The target is DNA-directed RNA polymerase subunit Rpo4 from Thermoprotei.

Target sequence: MKILSVKEIPLPIVKKMLLEAEARGSKLQDLQRRVLEHASIFSKCDDEAANELFDKLGEIGLREITRVQIINICPKRKDELLTLMNFESKGYGEEELETVLRLVREYCKC

Starting minibinder: GERYLIFQFNGEDDPSSLFRAVAYDPEDVENPEEDTREIIEEILEEYREEGFSEEQLEKMKKGASDFSITIN

All structures and binding effects described here are predicted by models, and none is an experimental finding.

What does A23->E do in the binder's second strand?

Computed binding goes up. A23 pairs with target L4 and S5 through backbone hydrogen bonds. Glutamate keeps that pairing, lies against both residues and adds a hydrogen bond to S5, so the gain probably comes from a longer side chain reinforcing the paired strands. This variant becomes the incumbent, the design to beat.

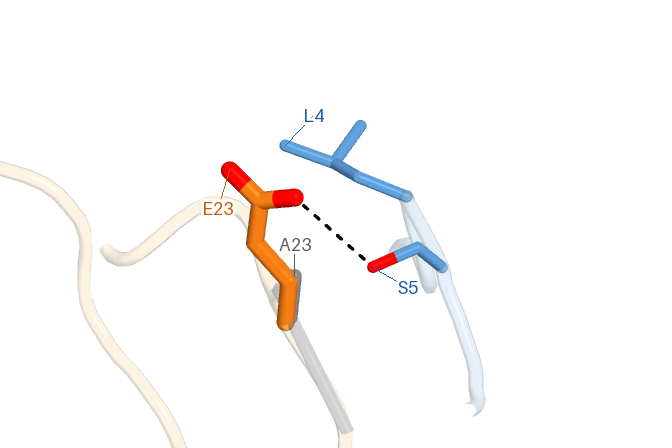
A23->E beside target L4 and S5, with the old side chain gray, the new one orange and target residues blue. These views use one predicted model apiece and draw its polar contacts as dashes; only those that persist from model to model count as bonds in the text.

How does the binder take A21->E/F52->M?

The modelled interface deteriorates sharply. Binder E21 keeps its backbone bond to target K7, forms a salt bridge with it and reaches M17, but binder Y4 and I6 lose M17. Glutamate may be crowding a greasy spot beside target I9 that suits alanine. The loop swap could also contribute, since M52 holds target F87 but gives up I65.

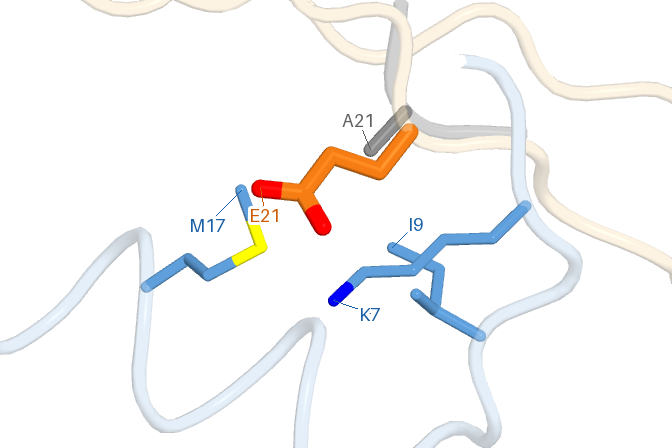
A21->E with target K7, I9 and M17.

What comes of P15->W/I71->R?

Computed binding stays about level, and the incumbent stands. In a binder loop, tryptophan retains proline's contact with target I73 but loses F42. In the third strand, arginine settles against target M17 and forms a salt bridge with E20, both of which isoleucine only grazes. Gains and losses may cancel, or neither may matter much.

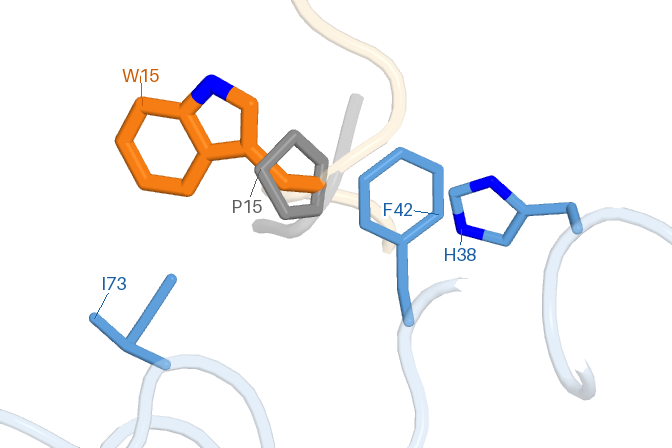
P15->W with target H38, F42 and I73.

What happens with Y4->W/F67->N?

The modelled interface is essentially unchanged, so neither swap is kept. In the binder's first strand, W4 still meets target M17 and adds K7. Binder F67 lies against target L18, L31, Q32 and V35, whereas the small, polar asparagine merely brushes L31. Binder I69 moves onto L31 and Q32, which may help offset the missing ring.

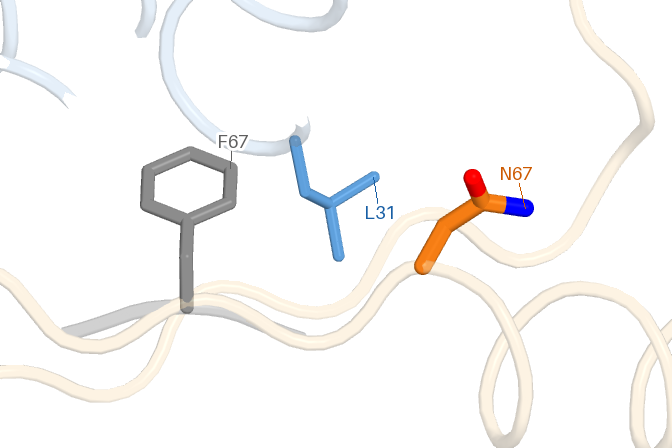
F67->N near target L31, with the old binder superimposed on the new pose.

Does I71->F make a difference?

Hardly any shows in computed binding. The ring rests on target M17, E20 and A21, covering more of that helix than isoleucine, while binder E23 loses its side-chain packing with target S5. With arginine giving a similar result, extra contact here seems to buy little, and I71 stays.

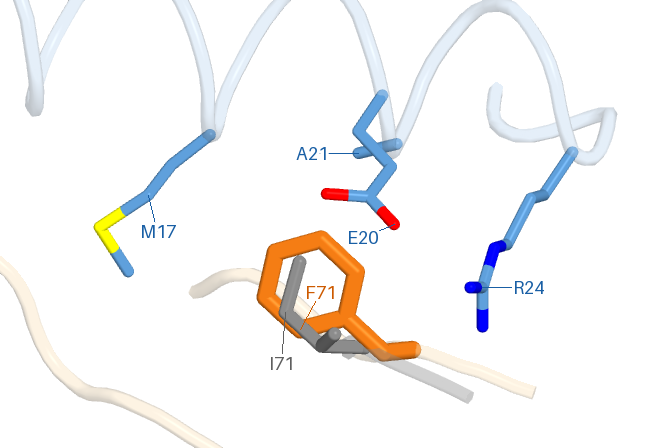
I71->F with target M17, E20, A21 and R24.

How does E12->M/I69->N fare?

Computed binding goes down steeply. Binder E12 forms a salt bridge from its loop to target R34, while methionine finds no lasting partner. Binder N69 leaves the hydrophobic target residues M17 and L18 for L31 and Q32, and neighboring S68 loses its backbone bond to Q32. A polar amide plausibly suits isoleucine's greasy site poorly, though the swaps are not separated.

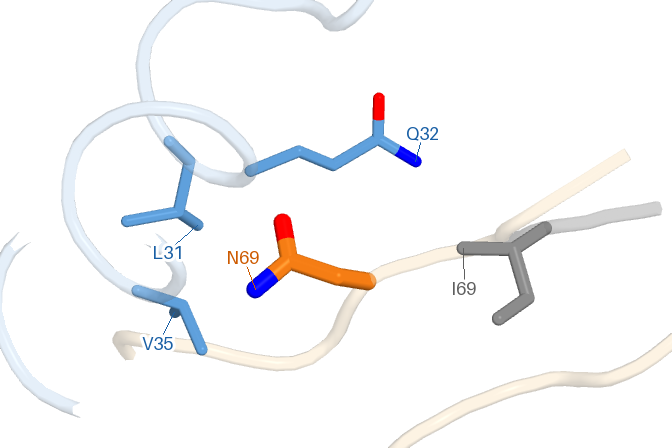
I69->N with target L31, Q32 and V35, the old binder overlaid on the new pose.

What is the effect of F19->I/G51->A?

The modelled interface deteriorates badly, and the variant cannot be placed reliably on the target. In the incumbent, F19 bonds to the backbone of target I9 and sets its ring among I9, L11, V14, V35 and H38. Shorter, branched isoleucine may underfill that pocket. G51 only skims target F87, but replacing a glycine can strain a loop, so either swap could be responsible.

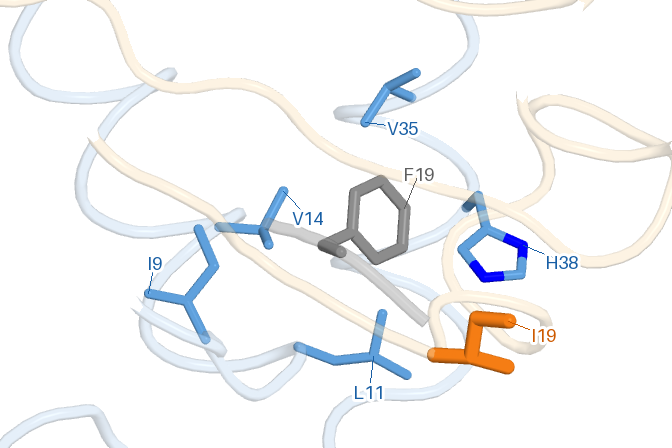
F19->I among target I9, L11, V14, V35 and H38, with the variant superimposed on the earlier design's pose.

And F19->Y/F67->E?

Computed binding goes down. Binder Y19 keeps phenylalanine's contacts but brings a hydroxyl into a largely nonpolar pocket. Binder E67 gains a salt bridge to target R34 while giving up L18, Q32 and V35. Since the variant with N67 tolerates losing that ring, the cost may lie in the hydroxyl or the new charge.

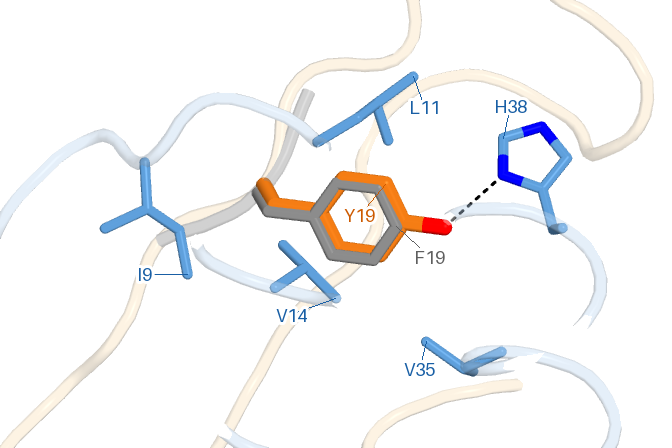
F19->Y with target I9, L11, V14, V35 and H38.

Where does Y47->N/S65->L lead?

It leads to a large drop in computed binding. From the binder's helix, Y47 hydrogen-bonds to target E8 and leans on E8 and I65, and asparagine is probably too short to do either. Binder L65 loses serine's contact with target L31. Farther away, binder D25 and D28 lose their backbone pairing with target K2 and M1, suggesting a wider disturbance.

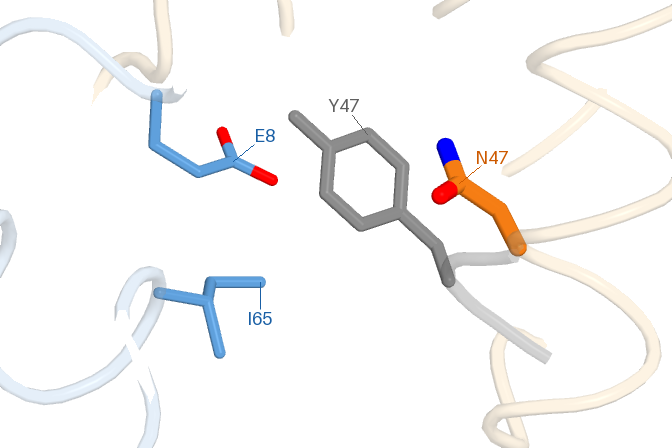
Y47->N with target E8 and I65.

What about D13->L/D35->W?

The modelled interface deteriorates. Loop residue L13 gains contact with target H38, but binder F19 loses it. In the binder's helix, W35 still touches target M1 yet lacks aspartate's hydrogen bond to its backbone, and binder L5 and Y24 lose M1. The new hydrophobic side chains may displace existing contacts more than they add to them.

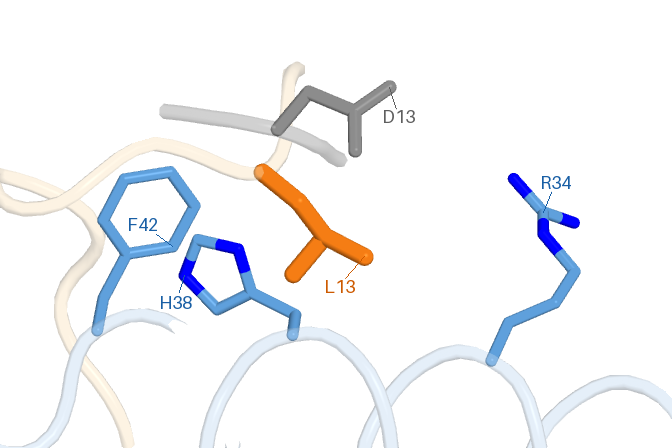
D13->L with target R34, H38 and F42.

How does the design respond to E12->K/I40->M?

Computed binding goes up, and both swaps pass into a new incumbent. The contacts offer no clear reason. Binder K12 gives up the salt bridge and only grazes target R34, and helix position 40 has no persistent target contact before or after. Elsewhere, binder I71 settles onto target E20 and A21, and binder D25 onto K2. The R34 salt bridge appears dispensable.

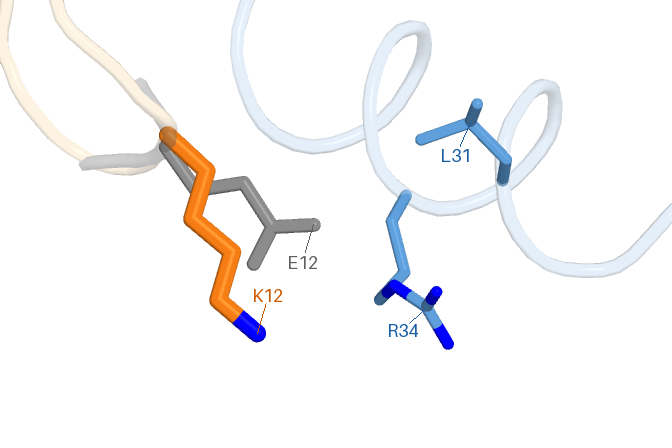
E12->K with target L31 and R34.

What follows from F19->Y/A21->V?

The modelled interface deteriorates severely. Binder Y19 stays in its pocket but loses target H38. Binder V21 keeps its backbone bond and, like glutamate earlier, spreads onto target K7 and M17. Both variants that enlarge binder A21 fall far behind, which hints at limited room, although tyrosine at 19 is also a repeat suspect.

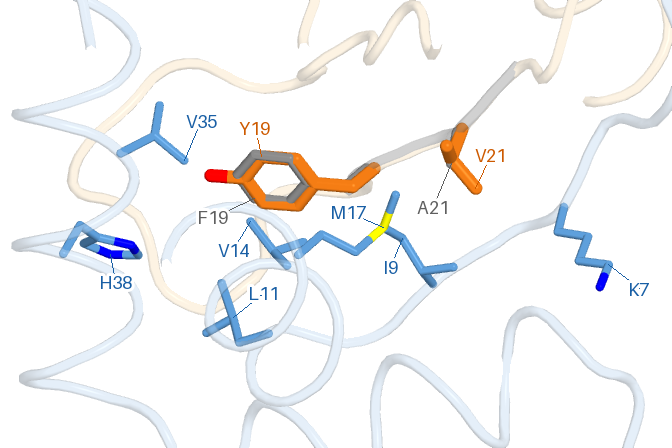
F19->Y/A21->V with target K7, I9, L11, V14, M17, V35 and H38.

What does V22->Y/I69->M bring?

Computed binding goes down a long way. Binder Y22 touches the same target I3 and V6 as valine, while binder D25 loses its backbone pairing with K2, perhaps because the bulky ring pushes the strands apart. Binder M69 keeps target M17 and trades A21 for L18. New backbone bonds to target N72 and R24 do not rescue the variant.

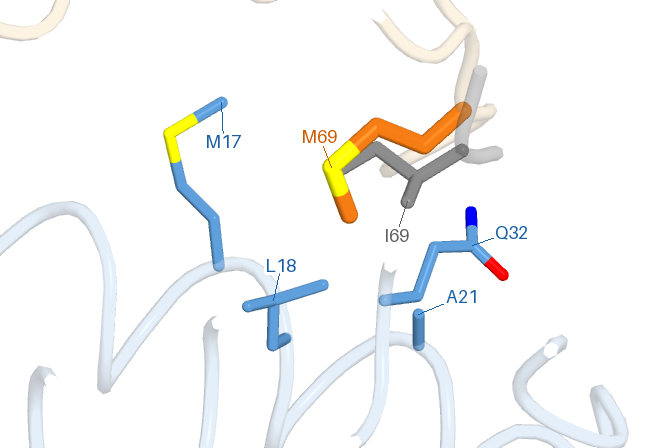
I69->M with target M17, L18, A21 and Q32.

Does P32->L change anything?

The modelled interface holds about steady, and proline stays. This position in the binder's helix has no regular target partner, and leucine only just reaches target M1. Binder D28 loses its backbone pairing with M1 at little apparent cost.

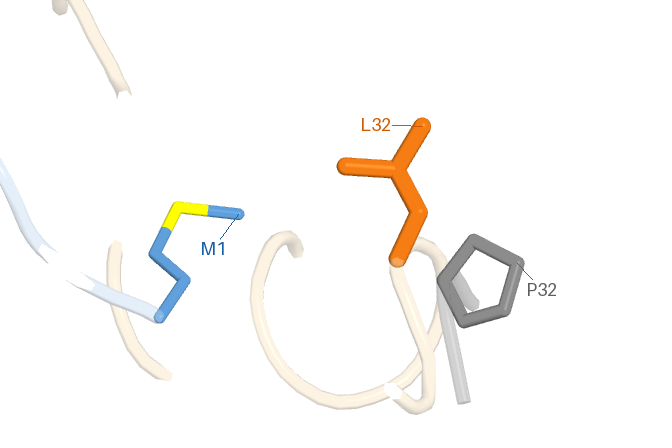
P32->L near target M1.

What happens with Y4->F?

Computed binding goes down sharply, although only a hydroxyl is removed. Binder Y4 rests against target M17, while phenylalanine makes no lasting contact, and binder F19, V22 and Y24 lose packing with target I9, V6 and M1, respectively. Tryptophan retains M17 in the earlier variant, so reach or a polar group on the ring may matter. No hydrogen bond from Y4 to the target explains the size of the loss.

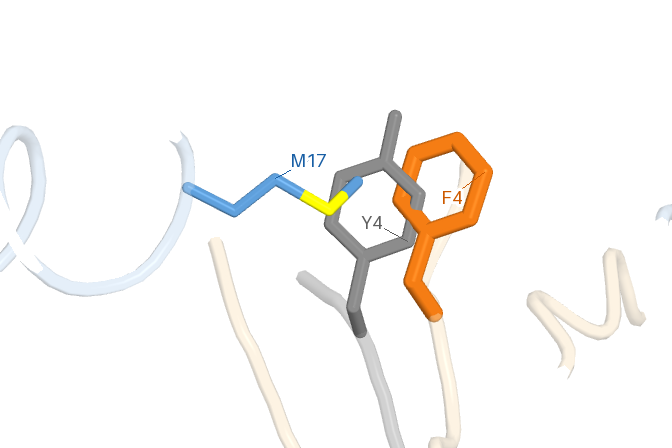
Y4->F near target M17.

How does I69->T/I71->D turn out?

The modelled interface deteriorates greatly. Binder T69 keeps target M17 but loses A21, and D71 leaves M17, E20 and A21 for the loop residue S26. Backbone bonds form to target R24 and S26, but these probably cannot repay the hydrophobic cover that the two isoleucines give the target's helix.

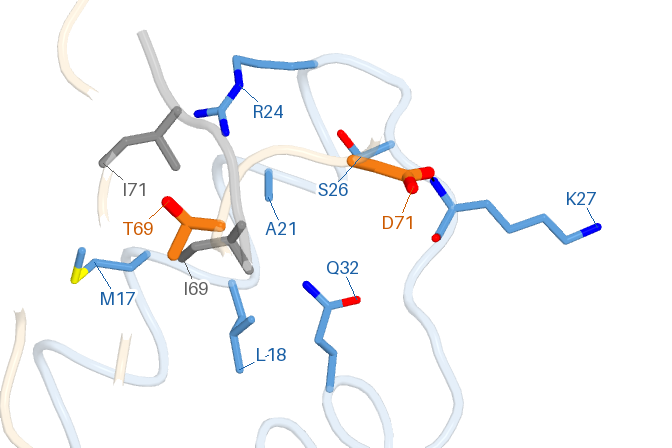
I69->T/I71->D with target M17, L18, A21, R24, S26, K27 and Q32.

What does K12->L/V29->T do?

Computed binding goes up, and the variant replaces the incumbent. Where lysine only skims target R34, binder L12 nestles against R34, V35 and H38 and makes a backbone hydrogen bond to H38, which binder S17 now bonds to as well. In another loop, T29 keeps valine's contact with target M1 and adds a hydrogen bond to its backbone, though binder D28 loses its bonds to M1 and K2. Either swap, or both, could supply the gain.

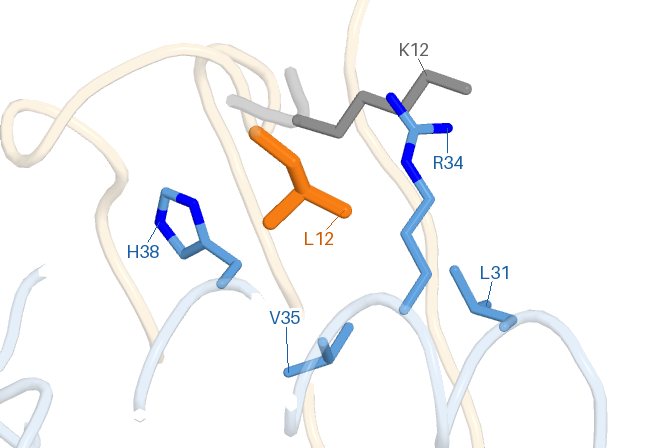
K12->L with target L31, R34, V35 and H38.

Which design comes out best overall?

It is this variant, carrying E12->L/A23->E/V29->T/I40->M relative to the start. Its computed binding is far higher, and its interface is predicted with confidence.

Final minibinder: GERYLIFQFNGLDDPSSLFRAVEYDPEDTENPEEDTREIMEEILEEYREEGFSEEQLEKMKKGASDFSITIN

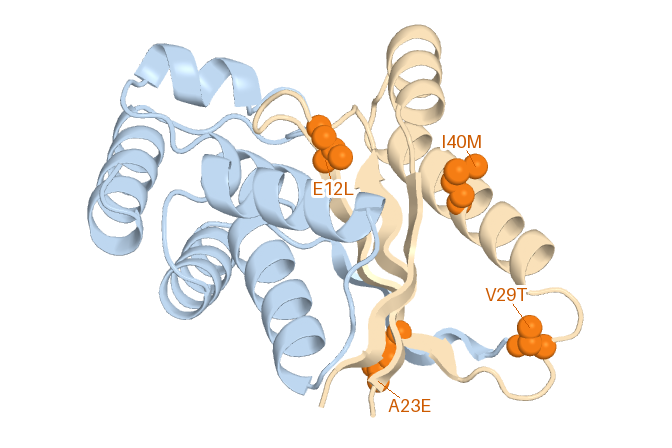
The final complex, with the target pale blue, the binder pale orange and side chains that differ from the start as orange spheres.

What does this target want from a binder?

The predictions favor a binder strand, positions 19 to 25, paired with the backbone of target K2 to I9. Along it they favor phenylalanine at 19 for the hydrophobic pocket, small alanine at 21, compact valine at 22 and glutamate at 23. Binder Y4 and I69 cover target M17, I71 extends that cover along the helix, and Y47 reaches target E8. Leucine at 12 and threonine at 29 are favored as a pair, meeting target R34, V35 and H38 at one site and M1 at the other.

The predictions argue against Y4->F and, less cleanly because the swaps come in pairs, against replacing binder F19, Y47 or I69, enlarging 21 or 22, or putting aspartate at 71. They are more permissive of leucine at 32 and of phenylalanine or arginine at 71. A new salt bridge or extra contact is no guarantee of higher computed binding, especially when strand pairing or hydrophobic packing is lost along the way.